# Mutating a nanobody against RsfS

A tryptophan sits on a β-strand of the bacterial ribosomal silencing factor RsfS, in a site that also takes in loop and helical residues. This surface is our target, and the binder is a 126-residue nanobody.

Target sequence: MDYGQERAISAAQAAARKKALDIVVLDLKGIFPVADYFVICSGRSTAQLAAIVREVEDELKKSSDGSYRREGSPESGWILLDNGDVVIHIFSEEARKFYDIEHLWGDGRAILVNS

Starting nanobody: QVQLVESGGGLVQPGGSLRLSCVASGFSRLSGYFTFVGWFRQAPGKEREGLSRILGFLGRRTSYSDSVKGRFTISRDNAKNTVYLQMNSLKPEDTAVYYCARTKLPSGPNVPYDYWGQGTQVTVSS

Predicted starting complex, target first:
């Protein structure tokens, strides 16, 4: 397991601690030019989205190289946390369905659907 | 700072074609993939009209207004951070200043456009 995959799994576990829905880790190495991993999950309310975001941000801060950029907001229904090689997407259920970014490279890229 | 610059306007005869470019700078490396870029136009004395939009991600999720559908095509080149509007079968009523605009990270299809270019003039006349 490489360092980027470890960070992606840690972020997914942080999201799970706040009961994020349908947590998926996508391995995009060699396919997407600007990131190696996506972590994608959902929340049912703006309050839950905010809690998920805060927990994932706290997890990212535990690494000395864990700098990140945040875009979007719980109110917009899409929060993106850019940790360089790992990008975390936290969606409302409606926004996730609309954008459907997890299926852009087919369904065979998931590495952590139920593990 | 965030900047959008349109180019490619000019004078063209009816039935002709033009290709507009919208070059963006000052955005994060990921925002070009996950924000909408739209083309708009405004003729003198008229309200601004939305023409087309594209989600930056691999050129997907395109839409067009009825007034330009079938004649205009939006596309992008991610390596150049550029969005294009190919305008074919131009008519005198297409004469306007054309603007590109970009959203912040949106929550759905009806998101506001927060960043605007300065515009490029398109004139269709014989």
């Amino acid at each position: 397991m490489d360092y980027g995959q470890e960070r992606a799994i840690s972020a997914a576990q942080a999201a799970a601690r706040k009961k994020a829905l349908d947590i998926v880790v996508l391995d995009l190495k060699g396919i997407f030019p600007v990131a190696d991993y996506f972590v994608i999950c959902s929340g049912r309310s703006t309050a839950q989205l905010a809690a998920i975001v805060r927990e994932v941000e706290d997890e990212l801060k535990k690494s000395s190289d864990g700098s990140y950029r945040r875009e979007g907001s719980p109110e917009s229904g899409w929060i993106l946390l850019d940790n360089g090689d790992v990008v975390i997407h936290i969606f409302s259920e409606e926004a996730r369905k609309f954008y459907d970014i997890e299926h852009l490279w087919g369904d065979g890229r998931a590495i952590l659907v139920n593990s | 700072q965030v900047q959008l610059v349109e180019s490619g306007g000019g004078l063209v005869q009816p039935g002709g074609s033009l290709r507009l470019s919208c070059v963006a700078s000052g955005f994060s490396r990921l925002s070009g993939y996950f924000t909408f870029v739209g083309w708009f136009r405004q003729a003198p004395g008229k309200e601004r009209e939305g023409l087309s939009r594209i989600l930056g991600f691999l050129g997907r999720r395109t839409s067009y207004s009825d007034s330009v559908k079938g004649r205009f095509t939006i596309s992008r080149d991610n390596a150049k951070n550029t969005v294009y509007l190919q305008m074919n079968s131009l008519k005198p009523e297409d004469t306007a200043v054309y603007y590109c605009a970009r959203t912040k990270l949106p929550s759905g299809p009806n998101v506001p456009y927060d960043y605007w270019g300065q515009g490029t003039q398109v004139t269709v006349s014989s």

All structures and binding outcomes here come from computed models of the complex, not from measurements. Numbering runs sequentially along each chain and follows no antibody scheme. Mutations are always in the nanobody, and each mutant is built on and compared with the template, the best design so far.

## p.Arg29Ala + p.Ser31Tyr + p.Pro106Tyr

In CDR1, Arg29 forms a salt bridge with target Asp82 and hydrogen bonds to the Val34 and Gly84 backbones, while Ser31 grazes target Glu71. In CDR3, Pro106 rests on target Trp78 and Tyr99.

From what the model says, these mutations likely diminish binding. No reliable pose emerges, so lost polar bonds and crowding by the tyrosines are only possible explanations.

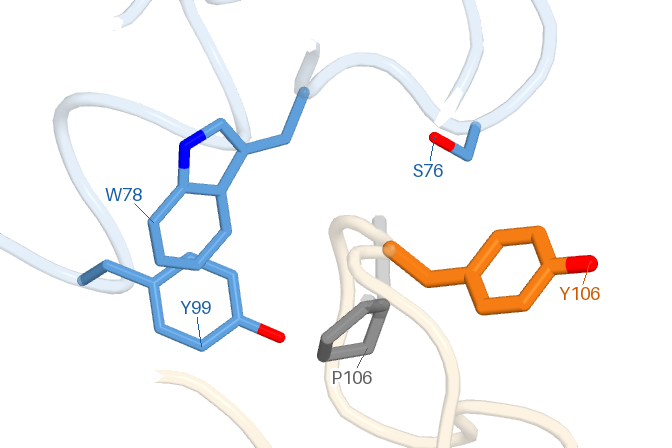
Close-up of p.Pro106Tyr, with the old side chain gray, the new one orange, and target Ser76, Trp78 and Tyr99 blue. Throughout, dashed lines are the polar contacts of just the one model drawn; a bond that most other predictions lack is treated as absent in the text.

## p.Leu55Phe + p.Arg61Phe + p.Ser107Thr

In CDR2, Leu55 touches target Tyr99, and Arg61 skims target Phe98, Tyr99 and Asp100. In CDR3, Ser107 hydrogen-bonds to the backbone of target Ser76.

Carrying these mutations, the predicted complex appears more stable, and the mutant becomes the template. Phe55 reaches target Trp78 and Tyr99, Phe61 lies against target Phe98 and Tyr99, and binder Arg60 gains a hydrogen bond to the Tyr99 backbone. Thr107 keeps its contact without the hydrogen bond, and binder Arg29 loses its polar bonds. Aromatic packing plausibly outweighs these losses, though no mutation is isolated.

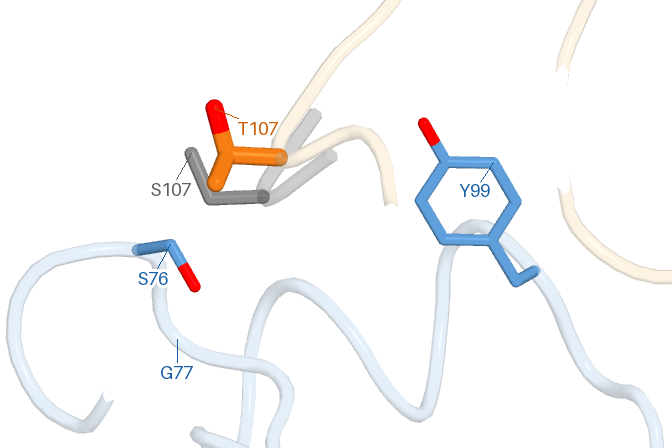
Close-up of p.Ser107Thr with target Ser76, Gly77 and Tyr99.

## p.Pro109Val

Pro109 in CDR3 has no persistent contact with the target.

As for this mutation, the binder ends up binding worse in the prediction. Valine makes no persistent contact either, so contacts do not explain the result. Proline's rigid ring may help shape the loop.

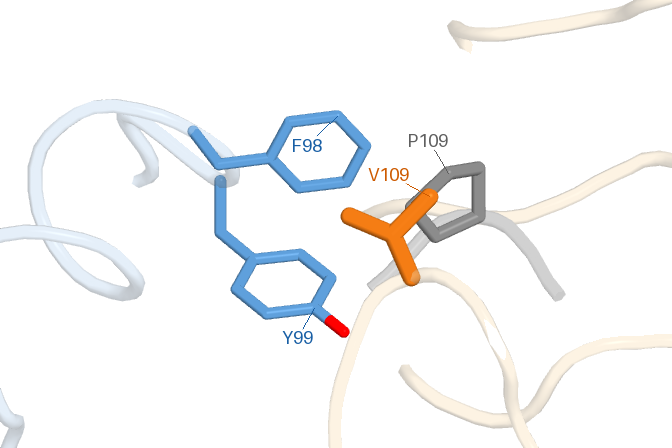
Close-up of p.Pro109Val with target Phe98 and Tyr99.

## p.Tyr33Ile + p.Phe55Pro + p.Leu105Val

Tyr33 in CDR1 leans on target Phe32 and Val34, Phe55 on target Trp78 and Tyr99, and Leu105 in CDR3 on target Glu71, Trp78 and Leu80.

The thing to know about this trio is that it greatly weakens the predicted interaction. The nanobody cannot be placed with confidence. Every side chain shrinks, probably costing packing in all three loops, and proline may distort the backbone.

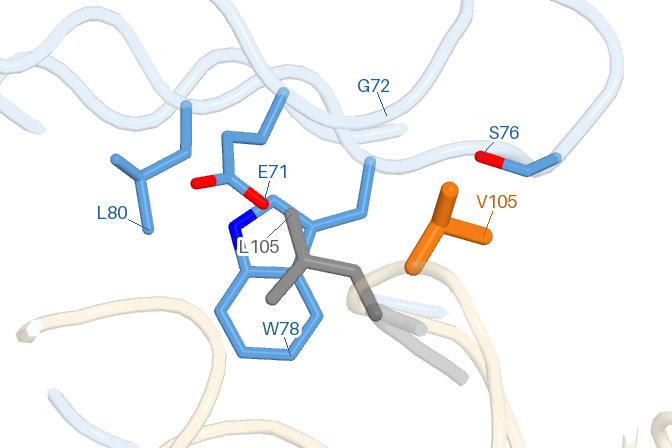
Close-up of p.Leu105Val with target Glu71, Trp78 and Leu80.

## p.Arg29Asp + p.Phe34Thr + p.Leu105Gln

Arg29 now touches only target Val34. Phe34 in CDR1 nestles among target Phe38, Trp78, His89 and Ile101, and Leu105 meets the same tryptophan.

Grafting these mutations onto the template sharply loosens its modelled grip and leaves the pose uncertain. Polar side chains likely suit this hydrophobic patch poorly, and Asp29 may repel target Asp82.

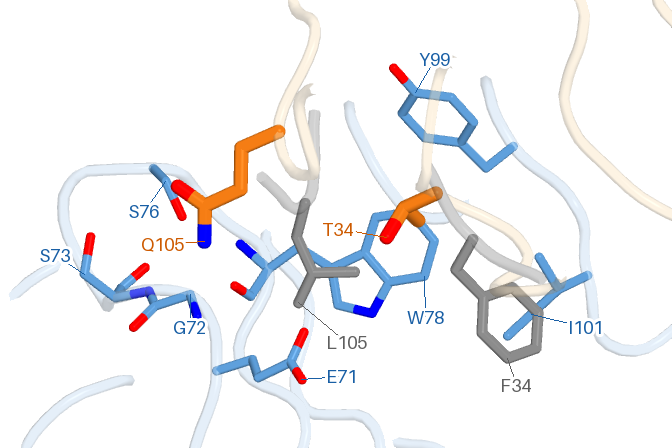
Close-up of p.Phe34Thr + p.Leu105Gln, laid onto the template's pose, with target Glu71, Trp78 and Ile101.

## p.Phe27Glu + p.Tyr33Thr + p.Thr107Gln

Phe27 in CDR1 has no lasting target contact, Tyr33 covers target Phe32 and Val34, and Thr107 touches target Ser76.

From what the model says, this combination likely diminishes binding greatly. There is no dependable pose to inspect. Threonine may be too small to replace the tyrosine ring, and a charge at position 27 could unsettle CDR1.

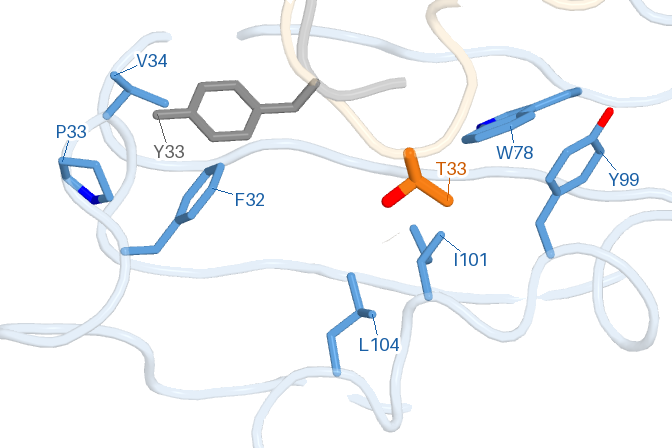
Close-up of p.Tyr33Thr, laid onto the template's pose, with target Phe32, Pro33 and Val34.

## p.Ser28Thr + p.Leu30Glu + p.Pro106Asp

In CDR1, Ser28 brushes target Arg69 and Glu71, while Leu30 sits among target Phe32, Val34, Leu80, Asp82 and Val87. Pro106 lies on target Trp78 and Tyr99.

Carrying these mutations, the modelled complex appears less stable than the template's. Its geometry is unresolved, but burying carboxylates is generally costly, and Glu30 would probably face the like charge of target Asp82.

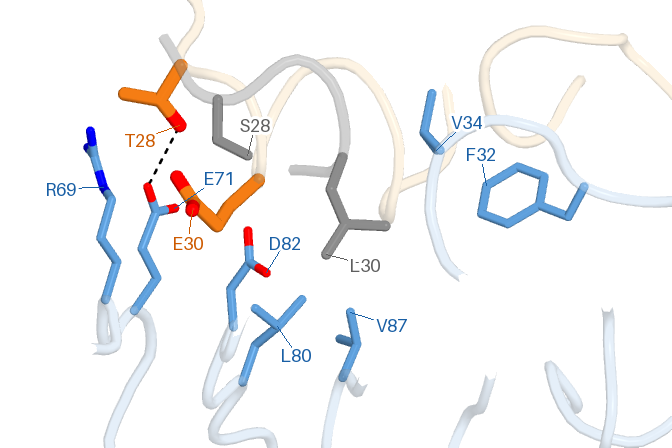
Close-up of p.Ser28Thr + p.Leu30Glu with target Val34, Arg69, Glu71 and Asp82.

## p.Leu58Tyr

Leu58 in CDR2 makes no consistent contact with RsfS.

As for this mutation, the binder ends up with better predicted binding, and Tyr58 joins the template. Its ring settles against target Leu104 and Trp105. This lone change earns the credit, probably because tyrosine reaches nonpolar surface that leucine leaves uncovered.

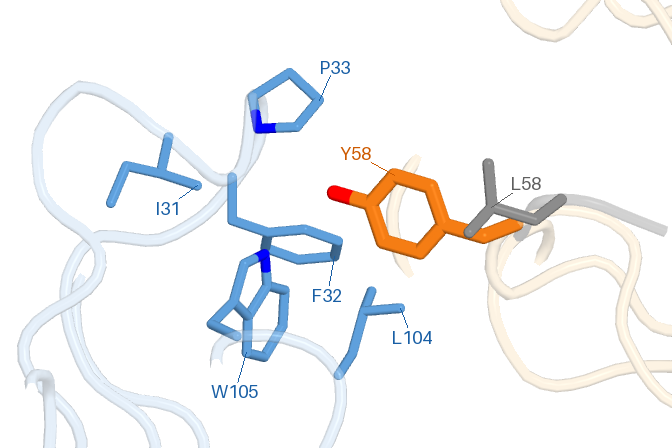
Close-up of p.Leu58Tyr with target Phe32, Leu104 and Trp105.

## p.Gly108Tyr

Gly108 in CDR3 uses its backbone to hydrogen-bond with target Tyr99.

The thing to know about this mutation is that it leaves the predicted interaction about as strong, so the template keeps glycine. Tyr108 touches target Glu94, Ala95 and Phe98 and forms a backbone-to-backbone hydrogen bond with target Ser76. Binder Thr107 takes over the bond to Tyr99, while binder Phe34 loses touch with target Leu80. The gains and the rearrangement may cancel.

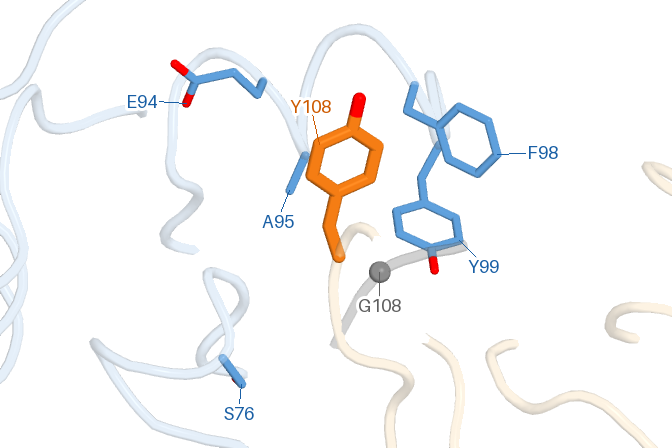
Close-up of p.Gly108Tyr with target Ser76, Glu94, Ala95 and Phe98.

## p.Arg29Ser + p.Phe34Leu + p.Tyr58His

Arg29 contacts target Val34, Phe34 fills the patch around target Trp78, and Tyr58 covers target Leu104 and Trp105.

Grafting this set onto the template is predicted to loosen its grip severely, and no trustworthy pose results. Leucine is still hydrophobic, which hints that shape matters at position 34, although the other mutations could be responsible.

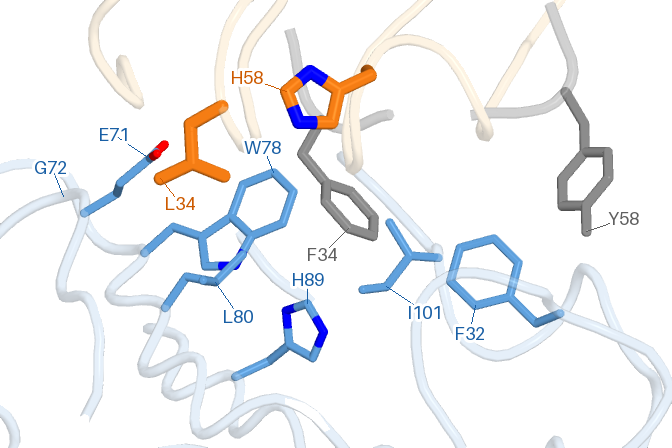
Close-up of p.Phe34Leu + p.Tyr58His with target Phe32, Trp78, His89 and Ile101.

## p.Leu105Ile + p.Thr107Ser

Leu105 lies against target Glu71, Trp78, Ile79 and Leu80, and Thr107 against target Ser76.

From what the model says, this pair likely enhances binding, and both enter the template. Ile105 contacts target Glu71, Gly72 and Trp78, while the restored Ser107 regains its hydrogen bond to the target's Ser76 backbone. That bond, a better fit of isoleucine, or both could explain the gain.

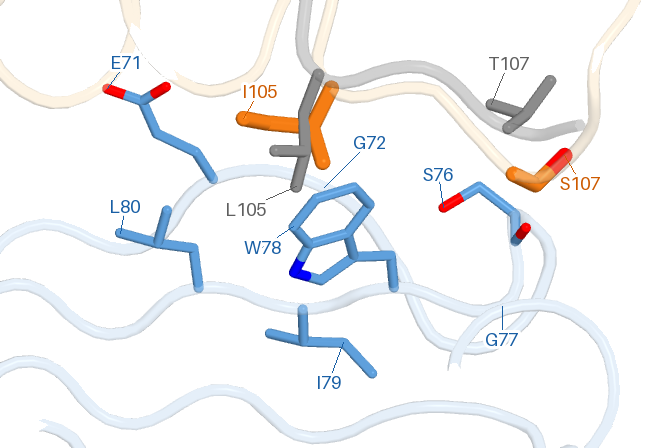
Close-up of p.Leu105Ile + p.Thr107Ser with target Glu71, Gly72, Ser76 and Trp78.

## p.Tyr33Met + p.Phe34Tyr + p.Tyr58Phe

Tyr33 touches target Phe32 and Val34, and Tyr58 touches target Leu104 and Trp105. Phe34 is surrounded by target Phe32, Phe38, Trp78, Leu80, His89 and Ile101.

Carrying these mutations, the predicted complex appears far less stable. Met33 meets target Phe32 and Phe38, Phe58 keeps its predecessor's partners, and Tyr34 retains only target Trp78 and Leu80. The added hydroxyl may fit this hydrophobic patch poorly. Binder Arg29 recovers its original polar bonds without rescuing the mutant.

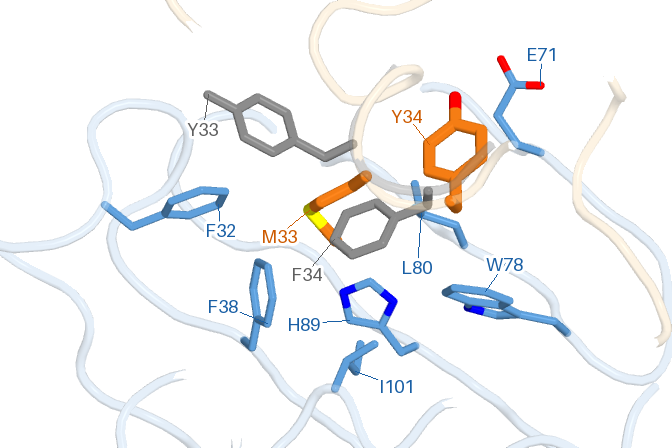
Close-up of p.Tyr33Met + p.Phe34Tyr with target Phe32, Phe38, Trp78 and Leu80.

## p.Phe57Tyr + p.Arg60Gly + p.Phe61Arg

In CDR2, Phe57 presses on target Phe32, Ile101, Leu104 and Trp105. Arg60 bonds to the backbone of target Tyr99, and Phe61 covers target Phe98 and Tyr99.

As for this set, the binder ends up binding far worse in the model. Tyr57 touches only target Phe32 and Pro33, and Gly60 loses contact. Arg61 lies on target Tyr99 and bonds to the Phe98 and Tyr99 backbones, while binder Phe36 and Phe55 pick up target Phe98 and Ile101, respectively. These additions apparently cannot replace what is lost.

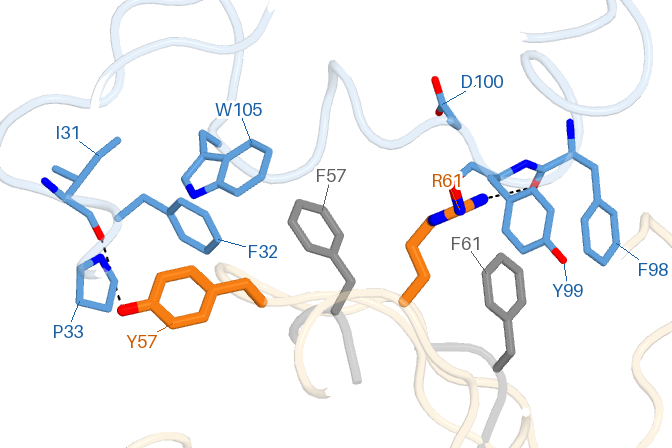
Close-up of p.Phe57Tyr + p.Phe61Arg with target Phe32, Pro33, Phe98 and Tyr99.

## p.Ser31Tyr + p.Phe34Ser + p.Ser107Leu

Ser31 just reaches target Glu71, Phe34 occupies the hydrophobic patch, and Ser107 hydrogen-bonds to target Ser76.

The thing to know about these mutations is that they greatly weaken the computed interaction. The pose is uncertain, but Ser34 would probably leave a cavity, and Leu107 has no hydroxyl for bonding.

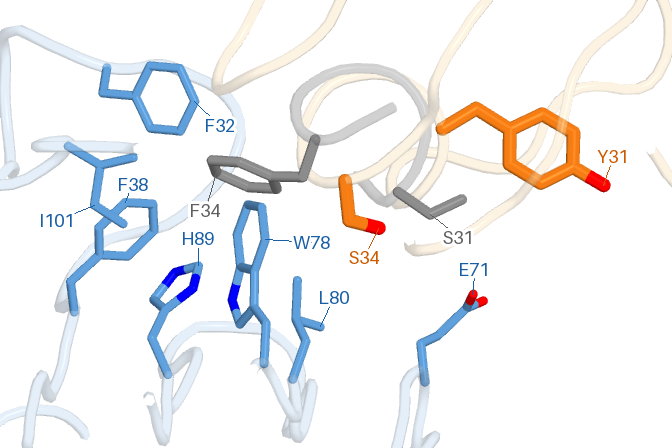
Close-up of p.Ser31Tyr + p.Phe34Ser with target Phe38, Glu71, Trp78 and His89.

## p.Phe57Asp + p.Arg60Lys

Phe57 sits in the nonpolar cluster around target Leu104 and Trp105, and Arg60 holds the backbone of target Tyr99.

Grafting this pair onto the template loosens its predicted grip. Asp57 finds no stable partner, although Lys60 forms a salt bridge with target Asp100 and binder Phe34 reaches target Trp105. Losing the ring likely costs more than these contacts return.

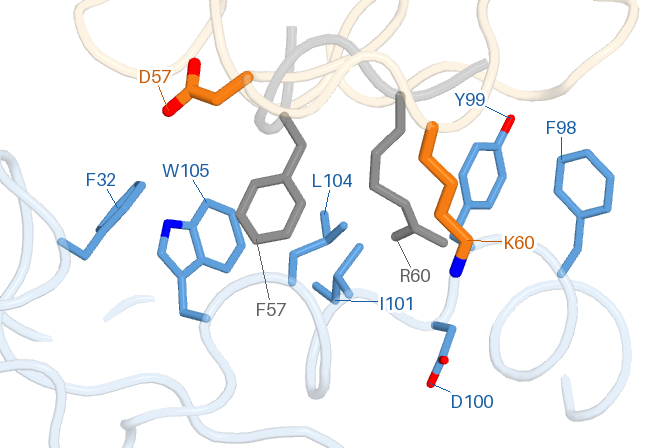
Close-up of p.Phe57Asp + p.Arg60Lys with target Tyr99, Asp100, Leu104 and Trp105.

## p.Arg29Ser + p.Ser31Thr + p.Tyr58Met

Arg29 rests on target Val34, Ser31 grazes target Glu71, and Tyr58 lies over target Leu104 and Trp105.

From what the model says, these mutations likely diminish binding greatly. No pose is reliable enough to show why. Flexible methionine may replace the flat ring poorly, or the CDR1 changes may disturb that loop.

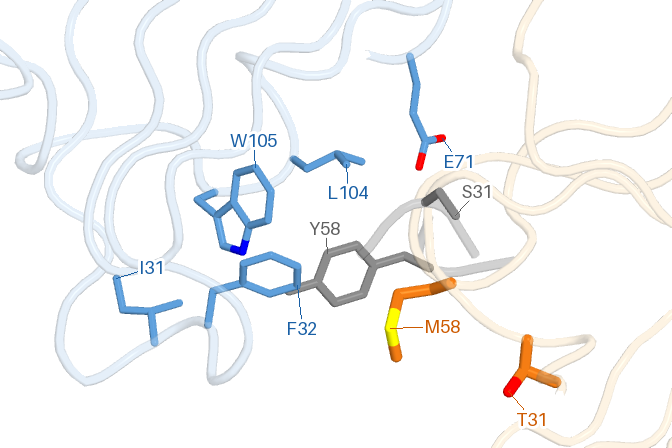
Close-up of p.Ser31Thr + p.Tyr58Met with target Glu71, Leu104 and Trp105.

## What the predictions favor

The best design is p.Leu55Phe + p.Leu58Tyr + p.Arg61Phe + p.Leu105Ile. Its interface is modelled with confidence, and it is predicted to bind far better than the starting nanobody.

Final sequence: QVQLVESGGGLVQPGGSLRLSCVASGFSRLSGYFTFVGWFRQAPGKEREGLSRIFGFYGRFTSYSDSVKGRFTISRDNAKNTVYLQMNSLKPEDTAVYYCARTKIPSGPNVPYDYWGQGTQVTVSS

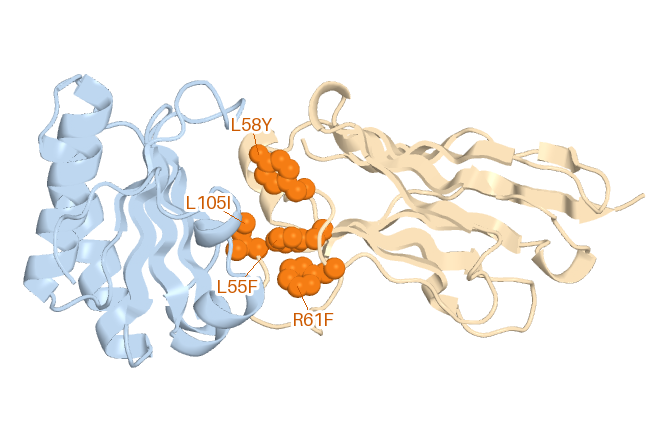
The whole final complex, with the target pale blue, the binder pale orange and side chains that differ from the start as orange spheres.

The predictions favor broad hydrophobic coverage of RsfS. Binder Leu30, Tyr33 and Phe34 supply nonpolar bulk across the target's Phe32–Val34 loop and the strands around Trp78. In CDR2, aromatic rings are favored: Phe55 and Phe61 against target Tyr99, and Phe57 and Tyr58 against target Leu104 and Trp105. In CDR3, Ile105 and Pro106 cover target Trp78, and proline is preferred to valine at 109. Binder Ser107 and Arg60 add hydrogen bonds to the target backbone.

The predictions disfavor shrinking these hydrophobic side chains or giving them a charge. Every mutant that alters binder Tyr33, Phe34 or Phe57 fares worse, even with tyrosine for phenylalanine, though each carries other mutations too. The models also argue against trading a well-seated ring for a salt bridge or extra hydrogen bonds.